Varying a minibinder against General stress protein 26

The binder covers a mixed surface on General stress protein 26 from Yimella: a stretch of largely nonpolar strand residues, a helix rich in aromatic side chains, and loops carrying both acidic and basic groups. It is a 76-residue minibinder that meets this surface with its second and third helices. Every structure and binding outcome here comes from computation, not experiment.

Target sequence: MACRRPDPAQGPAHDVPTFVEMVKDERTCMFTSVDADGTIISRPMAVQKVDDDGTLWFMAFADSPKIDQLAMHPQVNIAFVSGTSWVSASGTGELVDDVTKKKELWNPFAQAWFQREPESPEVALIRVNVTGGEFWDSPSKPAQLFGMVKGAVTKQRPDDGENAKLDLA

Starting binder: MSVIEQARLYLKNTLDRLYDRAKTPKEKQRVKDSADDFMHFLYMKVVKAEGGKLSPEQIKELANAFRKVAADQRAK

Folding the sequences together gives this model.
Amino acid sequence: MACRRPDPAQGPAHDVPTFVEMVKDERTCMFTSVDADGTIISRPMAVQKVDDDGTLWFMAFADSPKIDQLAMHPQVNIAFVSGTSWVSASGTGELVDDVTKKKELWNPFAQAWFQREPESPEVALIRVNVTGGEFWDSPSKPAQLFGMVKGAVTKQRPDDGENAKLDLA
Amino acid sequence: MSVIEQARLYLKNTLDRLYDRAKTPKEKQRVKDSADDFMHFLYMKVVKAEGGKLSPEQIKELANAFRKVAADQRAK
């Protein structure tokens, strides 16, 4: 580690087990990418799988415009809303030519949607490698929030982990 | 009309409104380009919510209906 103080604002790249637990059952997200013009765009997308190591898998038809866009601009952000949590996962997306992985990920819902065999080149496999991001969570105890504010006002140094998480909902 | 056809028409109207509200040709093209992703997203939400209540034939009919909505939007 470059810094000895722990960062209390844990994120998907630093706390992989928490990330996976928060999002493993999500089938939907906001997928943010960069288009050919350099514009940052988002759309809702289905998530095929969240691996135990935090890797995200997506499938799409190979003629989708996003396939060429990812080849040009691999930087992505994947955002989830899971219960009382908001998750931002930053990383890189890449097209993977791996029929064995497509077969591993295949299920009856994918079969009905694509109406192809997993071997078909018309089904593209996208891997997202998560390299950064943040968790945003509701505090379960409002007194902790009040304590943090009171500490900042009473000359306590705000080095008690940076106020990276606040849930005001 | 069937429940699946009612859902297809509802989704068609939804995408048509998004397309019509887009102010520029570039924004309209983004609606077309994202239609497959958005319909796949909604399909997965429906099949997750319905669990095992749908037969394999009903799941396929649902997927076909949603895919048709996306294909029609792309053809604009």
């Amino acid at each position: 580690m470059a810094c000895r103080r722990p960062d209390p604002a844990q994120g998907p790249a630093h706390d992989v087990p928490t990330f996976v637990e928060m999002v493993k059952d999500e089938r939907t997200c906001m997928f943010t990418s960069v288009d050919a013009d350099g514009t940052i765009i988002s759309r809702p997308m289905a998530v095929q799988k969240v691996d135990d190591d935090g890797t995200l898998w997506f499938m799409a038809f190979a003629d989708s415009p996003k396939i060429d866009q990812l080849a040009m601009h691999p930087q992505v952000n994947i955002a989830f809303v899971s219960g009382t949590s908001w998750v931002s996962a930053s990383g890189t997306g890449e097209l993977v030519d791996d029929v064995t992985k497509k077969k591993e990920l295949w299920n009856p819902f994918a079969q009905a949607w694509f109406q192809r065999e997993p071997e078909s080149p018309e089904v593209a496999l996208i891997r997202v490698n998560v390299t950064g991001g943040e968790f945003w969570d509701s505090p379960s105890k409002p007194a902790q929030l009040f304590g943090m504010v009171k500490g900042a006002v009473t000359k306590q140094r705000p080095d008690d982990g940076e106020n990276a998480k606040l849930d005001l909902a | 009309m069937s429940v699946i056809e009612q859902a297809r028409l509802y989704l068609k109207n939804t995408l048509d409104r998004l397309y019509d509200r887009a102010k520029t040709p570039k924004e309209k093209q983004r609606v077309k380009d994202s239609a497959d992703d958005f319909m796949h997203f909604l399909y997965m939400k429906v099949v997750k919510a319905e669990g095992g209540k749908l037969s394999p034939e009903q799941i396929k009919e649902l997927a076909n209906a949603f895919r048709k909505v996306a294909a029609d939007q792309r053809a604009k």

At the start, binder helix 2 lies across the target's Thr28, Pro44, Met45 and Ala46, while both contacting helices gather around the target's Phe109 and Trp113. Each variant is ranked against the reference, meaning the best design so far.

Phe41Ala, compared with the starting design, is predicted to enhance affinity for the target. In helix 2, the phenylalanine rests against the target's Thr28, Pro44 and Met45, and alanine reaches the same residues with only a methyl group. The ring may simply be more bulk than this spot comfortably takes. This variant becomes the reference.

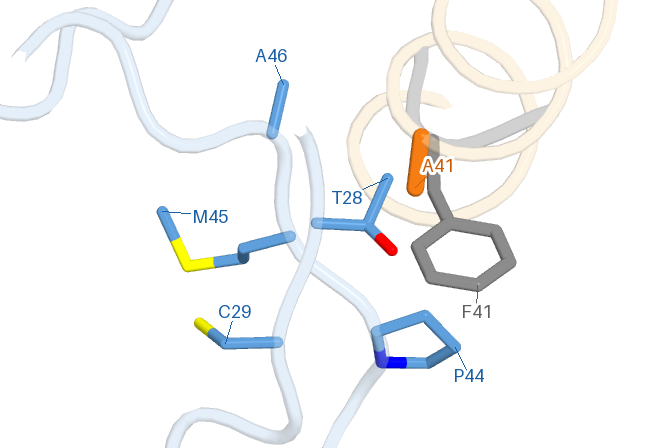
Phe41Ala beside target Thr28, Pro44 and Met45, with the old side chain in gray, the new one in orange and target residues in blue. Only one of the repeated predictions is pictured each time, with dashes for its possible hydrogen bonds; the text counts only contacts that most of the models share.

In silico, Lys26Asn should not appreciably alter affinity. The lysine in helix 2 forms a salt bridge with the target's loop residue Asp37, which the shorter, neutral asparagine only grazes. The bridge seems to contribute little, perhaps because water competes for both charges. The reference keeps Lys26.

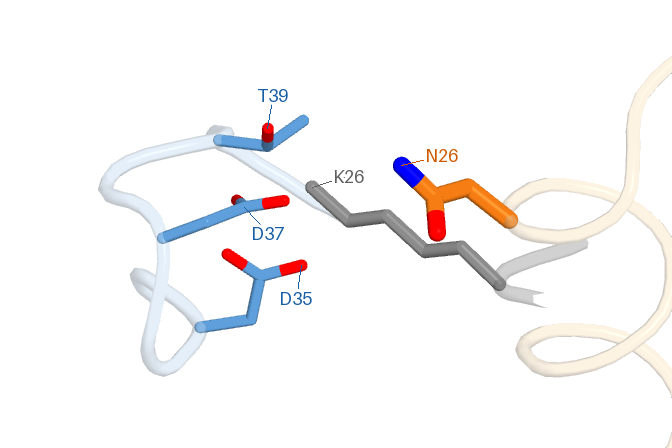
Lys26Asn with target Asp35, Asp37 and Thr39.

With His40Val + Asn64Tyr present, the binder's hold on the target is expected to loosen. Binder His40 touches the target's Ala46, Trp113 and Phe114, whereas valine reaches only Trp113. In helix 3, Asn64 hydrogen-bonds to target Gln115, but tyrosine finds no lasting partner. Binder Tyr43 also loses its hydrogen bond to the target's Phe109 backbone and its contact with Trp113. Either mutation could be responsible, and neither is kept.

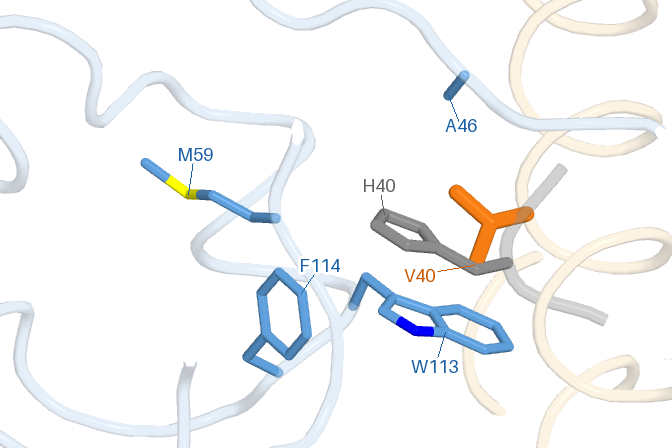
His40Val with target Ala46, Trp113 and Phe114.

Arg67Gln probably makes little difference to predicted binding. Both side chains reach from helix 3 to lie against target Trp113 and hydrogen-bond to its backbone. Glutamine removes a positive charge near target Arg116 but gives up contact with Gln115, so the effects may cancel or both be small. Arg67 stays.

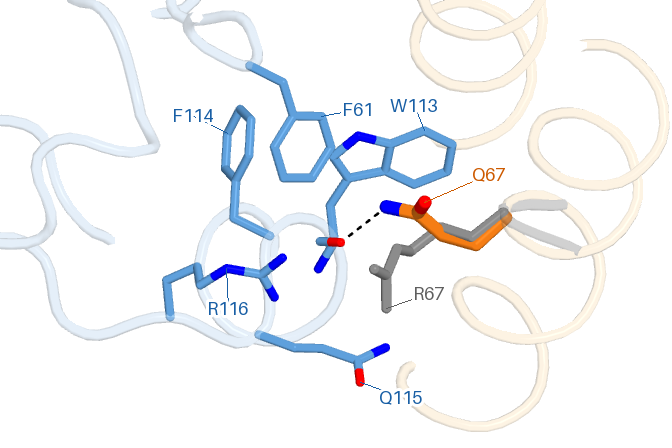
Arg67Gln with target Trp113, Gln115 and Arg116.

If we introduce Asp33Leu + Lys60Leu, what we see is tighter modelled binding. At binder position 33, leucine touches target Pro65 just as aspartate does. In helix 3, Lys60 hardly reaches target Ala112, while leucine settles against both Ala112 and Gln115. Elsewhere, binder Asp37 gains a salt bridge to target Arg43, though binder Lys45 and Ala63 lose contacts. Added nonpolar packing is a plausible explanation, but this comparison cannot divide the credit. Both mutations enter the reference.

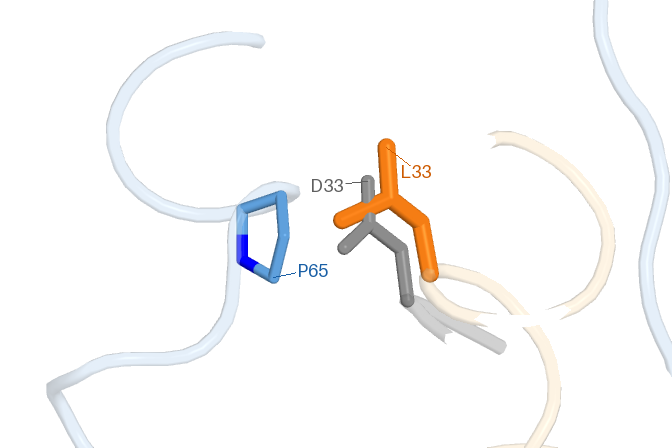
Asp33Leu beside target Pro65.

In terms of predicted binding, Lys48Leu makes the binder inferior to the reference. This helix 2 lysine engages a target loop, hydrogen-bonding to the Asp25 backbone, pairing with Glu26 and lying along Arg27. Leucine keeps the Arg27 contact and adds target Phe109, but can make neither polar interaction. The extra packing apparently fails to compensate, and Lys48 stays.

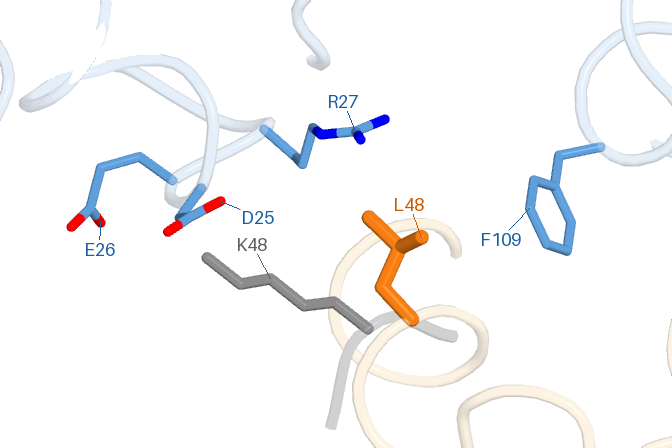
Lys48Leu with target Asp25, Glu26, Arg27 and Phe109.

Lys48Gln, compared with the reference, is predicted to reduce affinity. Glutamine preserves the hydrogen bond to target Asp25 and the contact with Arg27, but not the salt bridge to Glu26. The bridge from binder Asp37 to target Arg43 also disappears. Together with the leucine result, this suggests that position 48 benefits from a positive charge beside the acidic residues. The reference is unchanged.

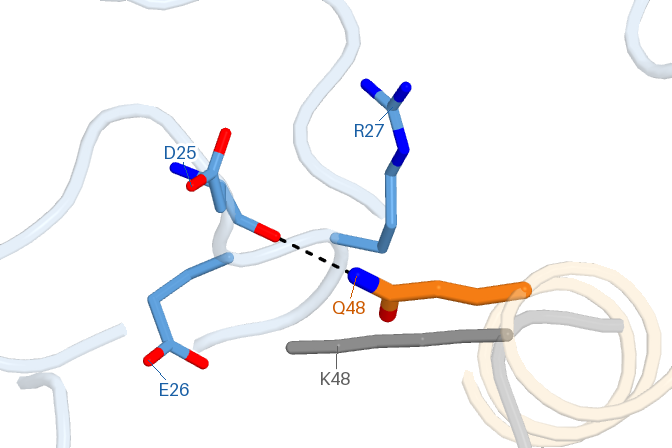
Lys48Gln with target Asp25, Glu26 and Arg27.

In silico, Met44Arg should lower affinity for the target. The helix 2 methionine nestles among target Arg27, Ala46 and Phe109. Arginine keeps those neighbours but brings its positive charge close to Arg27. Repulsion, along with the cost of placing a charge among nonpolar groups, likely explains the result. Met44 is retained.

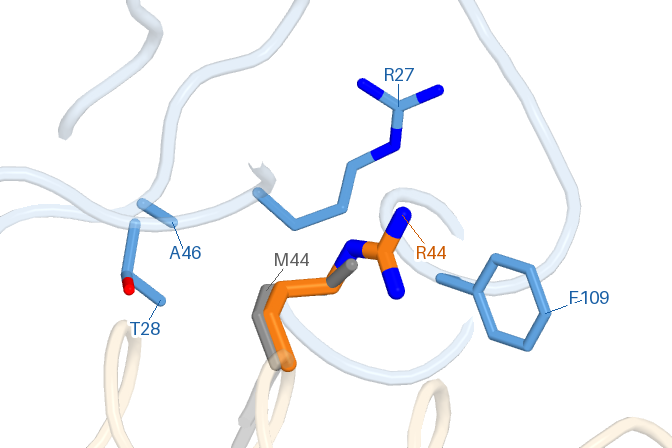
Met44Arg with target Arg27, Ala46 and Phe109.

Provided Met39Ala is present, the binder's hold is predicted to tighten. Methionine at this helix 2 position leans on target Trp113, which alanine only brushes in this model, and binder Lys45 regains contact with target Thr28. The contacts do not clearly explain the gain, though a smaller side chain might let the helix seat more comfortably. Ala39 joins the reference.

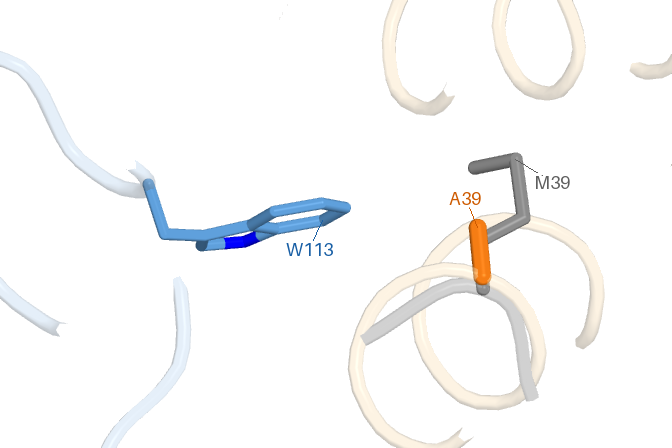
Met39Ala beside target Trp113, with the old binder laid onto the new pose.

Leu42Ile probably makes no real difference to computed binding. Neither side chain at this helix 2 position stays in contact with the target, so swapping one nonpolar isomer for another presumably leaves the interface undisturbed. The reference keeps Leu42.

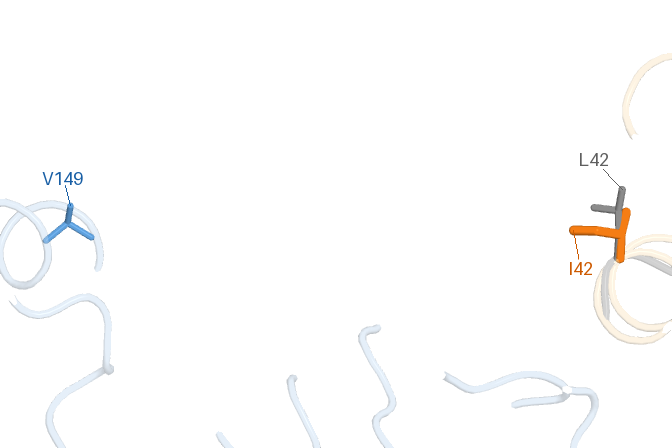
Leu42Ile with target Val149.

If we introduce Leu33Asp, restoring the starting residue, we can expect tighter binding. Both side chains touch target Pro65, so the contacts offer no explanation. Because position 33 changes alone here, the result suggests that Lys60Leu supplies the benefit of the earlier pair, although the background now includes Ala39. Asp33 is carried forward in the new reference.

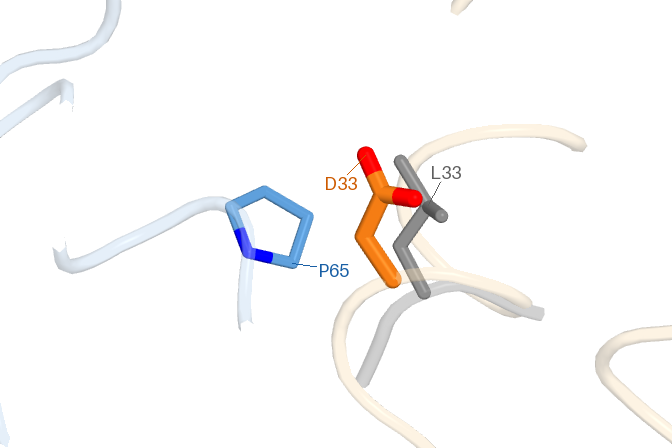
Leu33Asp beside target Pro65.

For binding the target, His40Gln + Ala41Trp is predicted to leave the binder inferior to the reference. Glutamine keeps histidine's contacts with target Ala46 and Trp113, loses Phe114 and adds a hydrogen bond to the Met59 backbone. Tryptophan meets the same target residues as alanine, namely Thr28, Pro44 and Met45. Crowding at position 41 would fit the phenylalanine result, but is not isolated here. Neither mutation is kept.

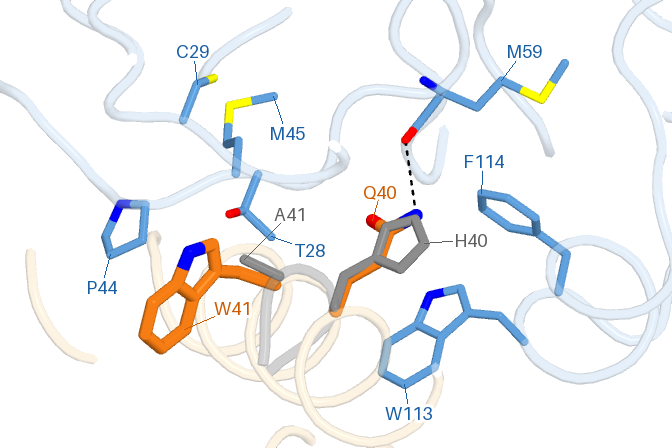
His40Gln + Ala41Trp with target Thr28, Pro44, Met45, Met59 and Trp113.

Ala41Leu + Ile59Trp, compared with the reference, is predicted to reduce affinity sharply. Leucine retains alanine's target neighbours, and tryptophan in helix 3 touches target Phe109 as isoleucine does. Around them, binder Asp37 loses its salt bridge to target Arg43, binder His40 loses target Ala46, and binder Met44 trades target Arg27 for Ala46. Extra bulk at either or both positions may shift the helices. The reference stands.

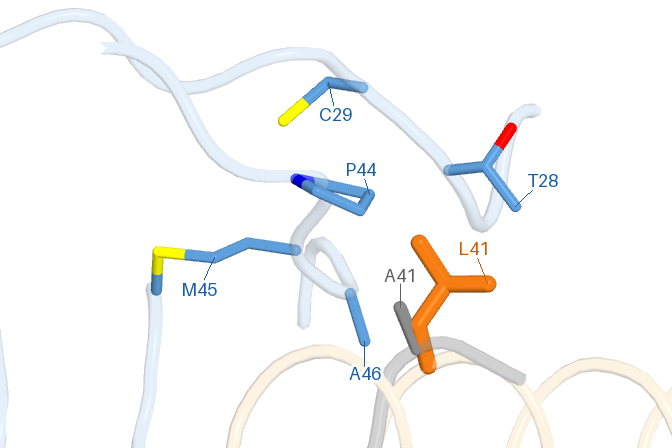
Ala41Leu with target Thr28, Pro44 and Met45.

In silico, His40Met + Ala41Trp should lower affinity. Methionine preserves histidine's contacts with target Ala46, Trp113 and Phe114, and tryptophan again shares alanine's neighbours. No lost contact accounts for the drop. Bulk at position 41 is the recurring suspect, although methionine may contribute, and the pair is set aside.

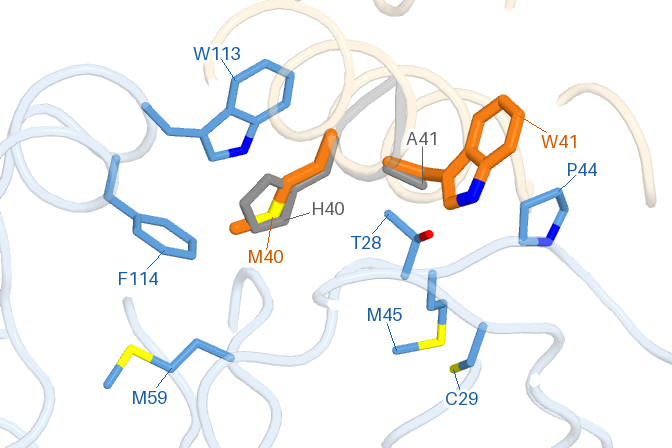
His40Met + Ala41Trp with target Thr28, Pro44, Met45, Trp113 and Phe114.

With His40Gln + Asn64Ser present, the binder's grip is expected to hold about steady. Glutamine keeps target Ala46 and Trp113 but loses Phe114, whose backbone gains a hydrogen bond from binder Arg67. Serine preserves asparagine's hydrogen bond to target Gln115. Tolerance of glutamine here points further toward tryptophan as the problem in His40Gln + Ala41Trp, unless serine is masking a cost. The reference does not change.

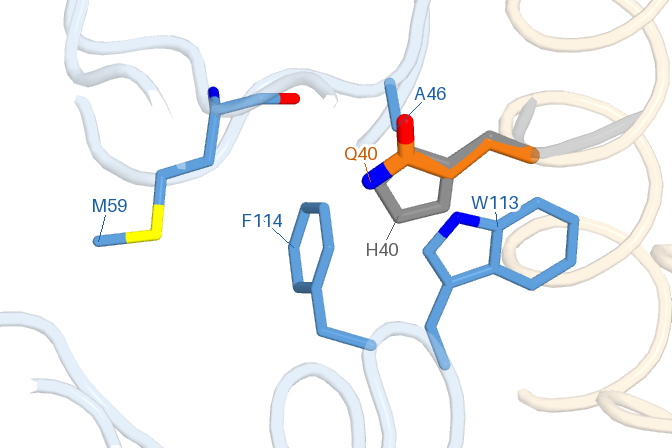
His40Gln with target Ala46, Trp113 and Phe114.

The best design overall is the starting binder with Met39Ala + Phe41Ala + Lys60Leu. It ranks far above the start in predicted binding, and its interface is modelled with confidence.

Final binder: MSVIEQARLYLKNTLDRLYDRAKTPKEKQRVKDSADDFAHALYMKVVKAEGGKLSPEQILELANAFRKVAADQRAK

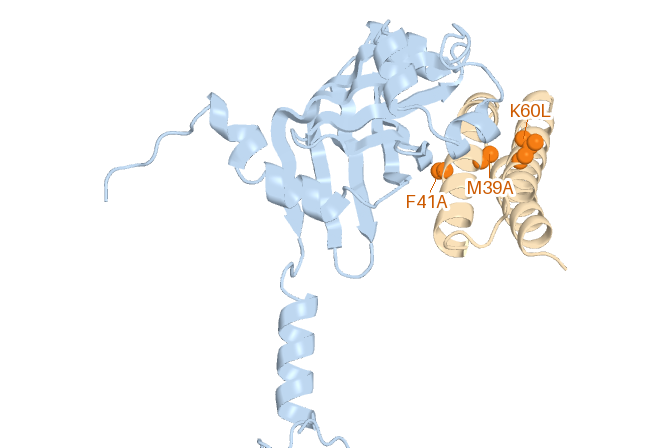
The whole final complex, with the target in pale blue, the binder in pale orange and the side chains of Met39Ala + Phe41Ala + Lys60Leu as orange spheres.

The predictions favor a binder with small side chains in the middle of helix 2: alanine at 41, facing the target's strands, and alanine at 39, beside target Trp113. Larger residues carry the surrounding packing. Binder His40, Tyr43 and Phe66 meet target Trp113, while binder Met44, Val47 and Ile59 meet target Phe109. Leucine at binder position 60 appears to extend that packing to target Ala112 and Gln115.

Among the polar positions, the predictions favor aspartate over leucine at binder position 33 and lysine at 48, although that lysine's salt bridge to target Glu26 is not seen in the final model. Binder Asp37 pairs with target Arg43 and Lys66, but is never varied. Hydrogen-bonding side chains seem to suit binder positions 64 and 67, while 26 and 42 tolerate the substitutions tried. The changes to avoid, by these predictions, are a positive charge at 44, a neutral residue at 48, the His40Val + Asn64Tyr pair, and bulk at 41, especially leucine there combined with tryptophan at 59.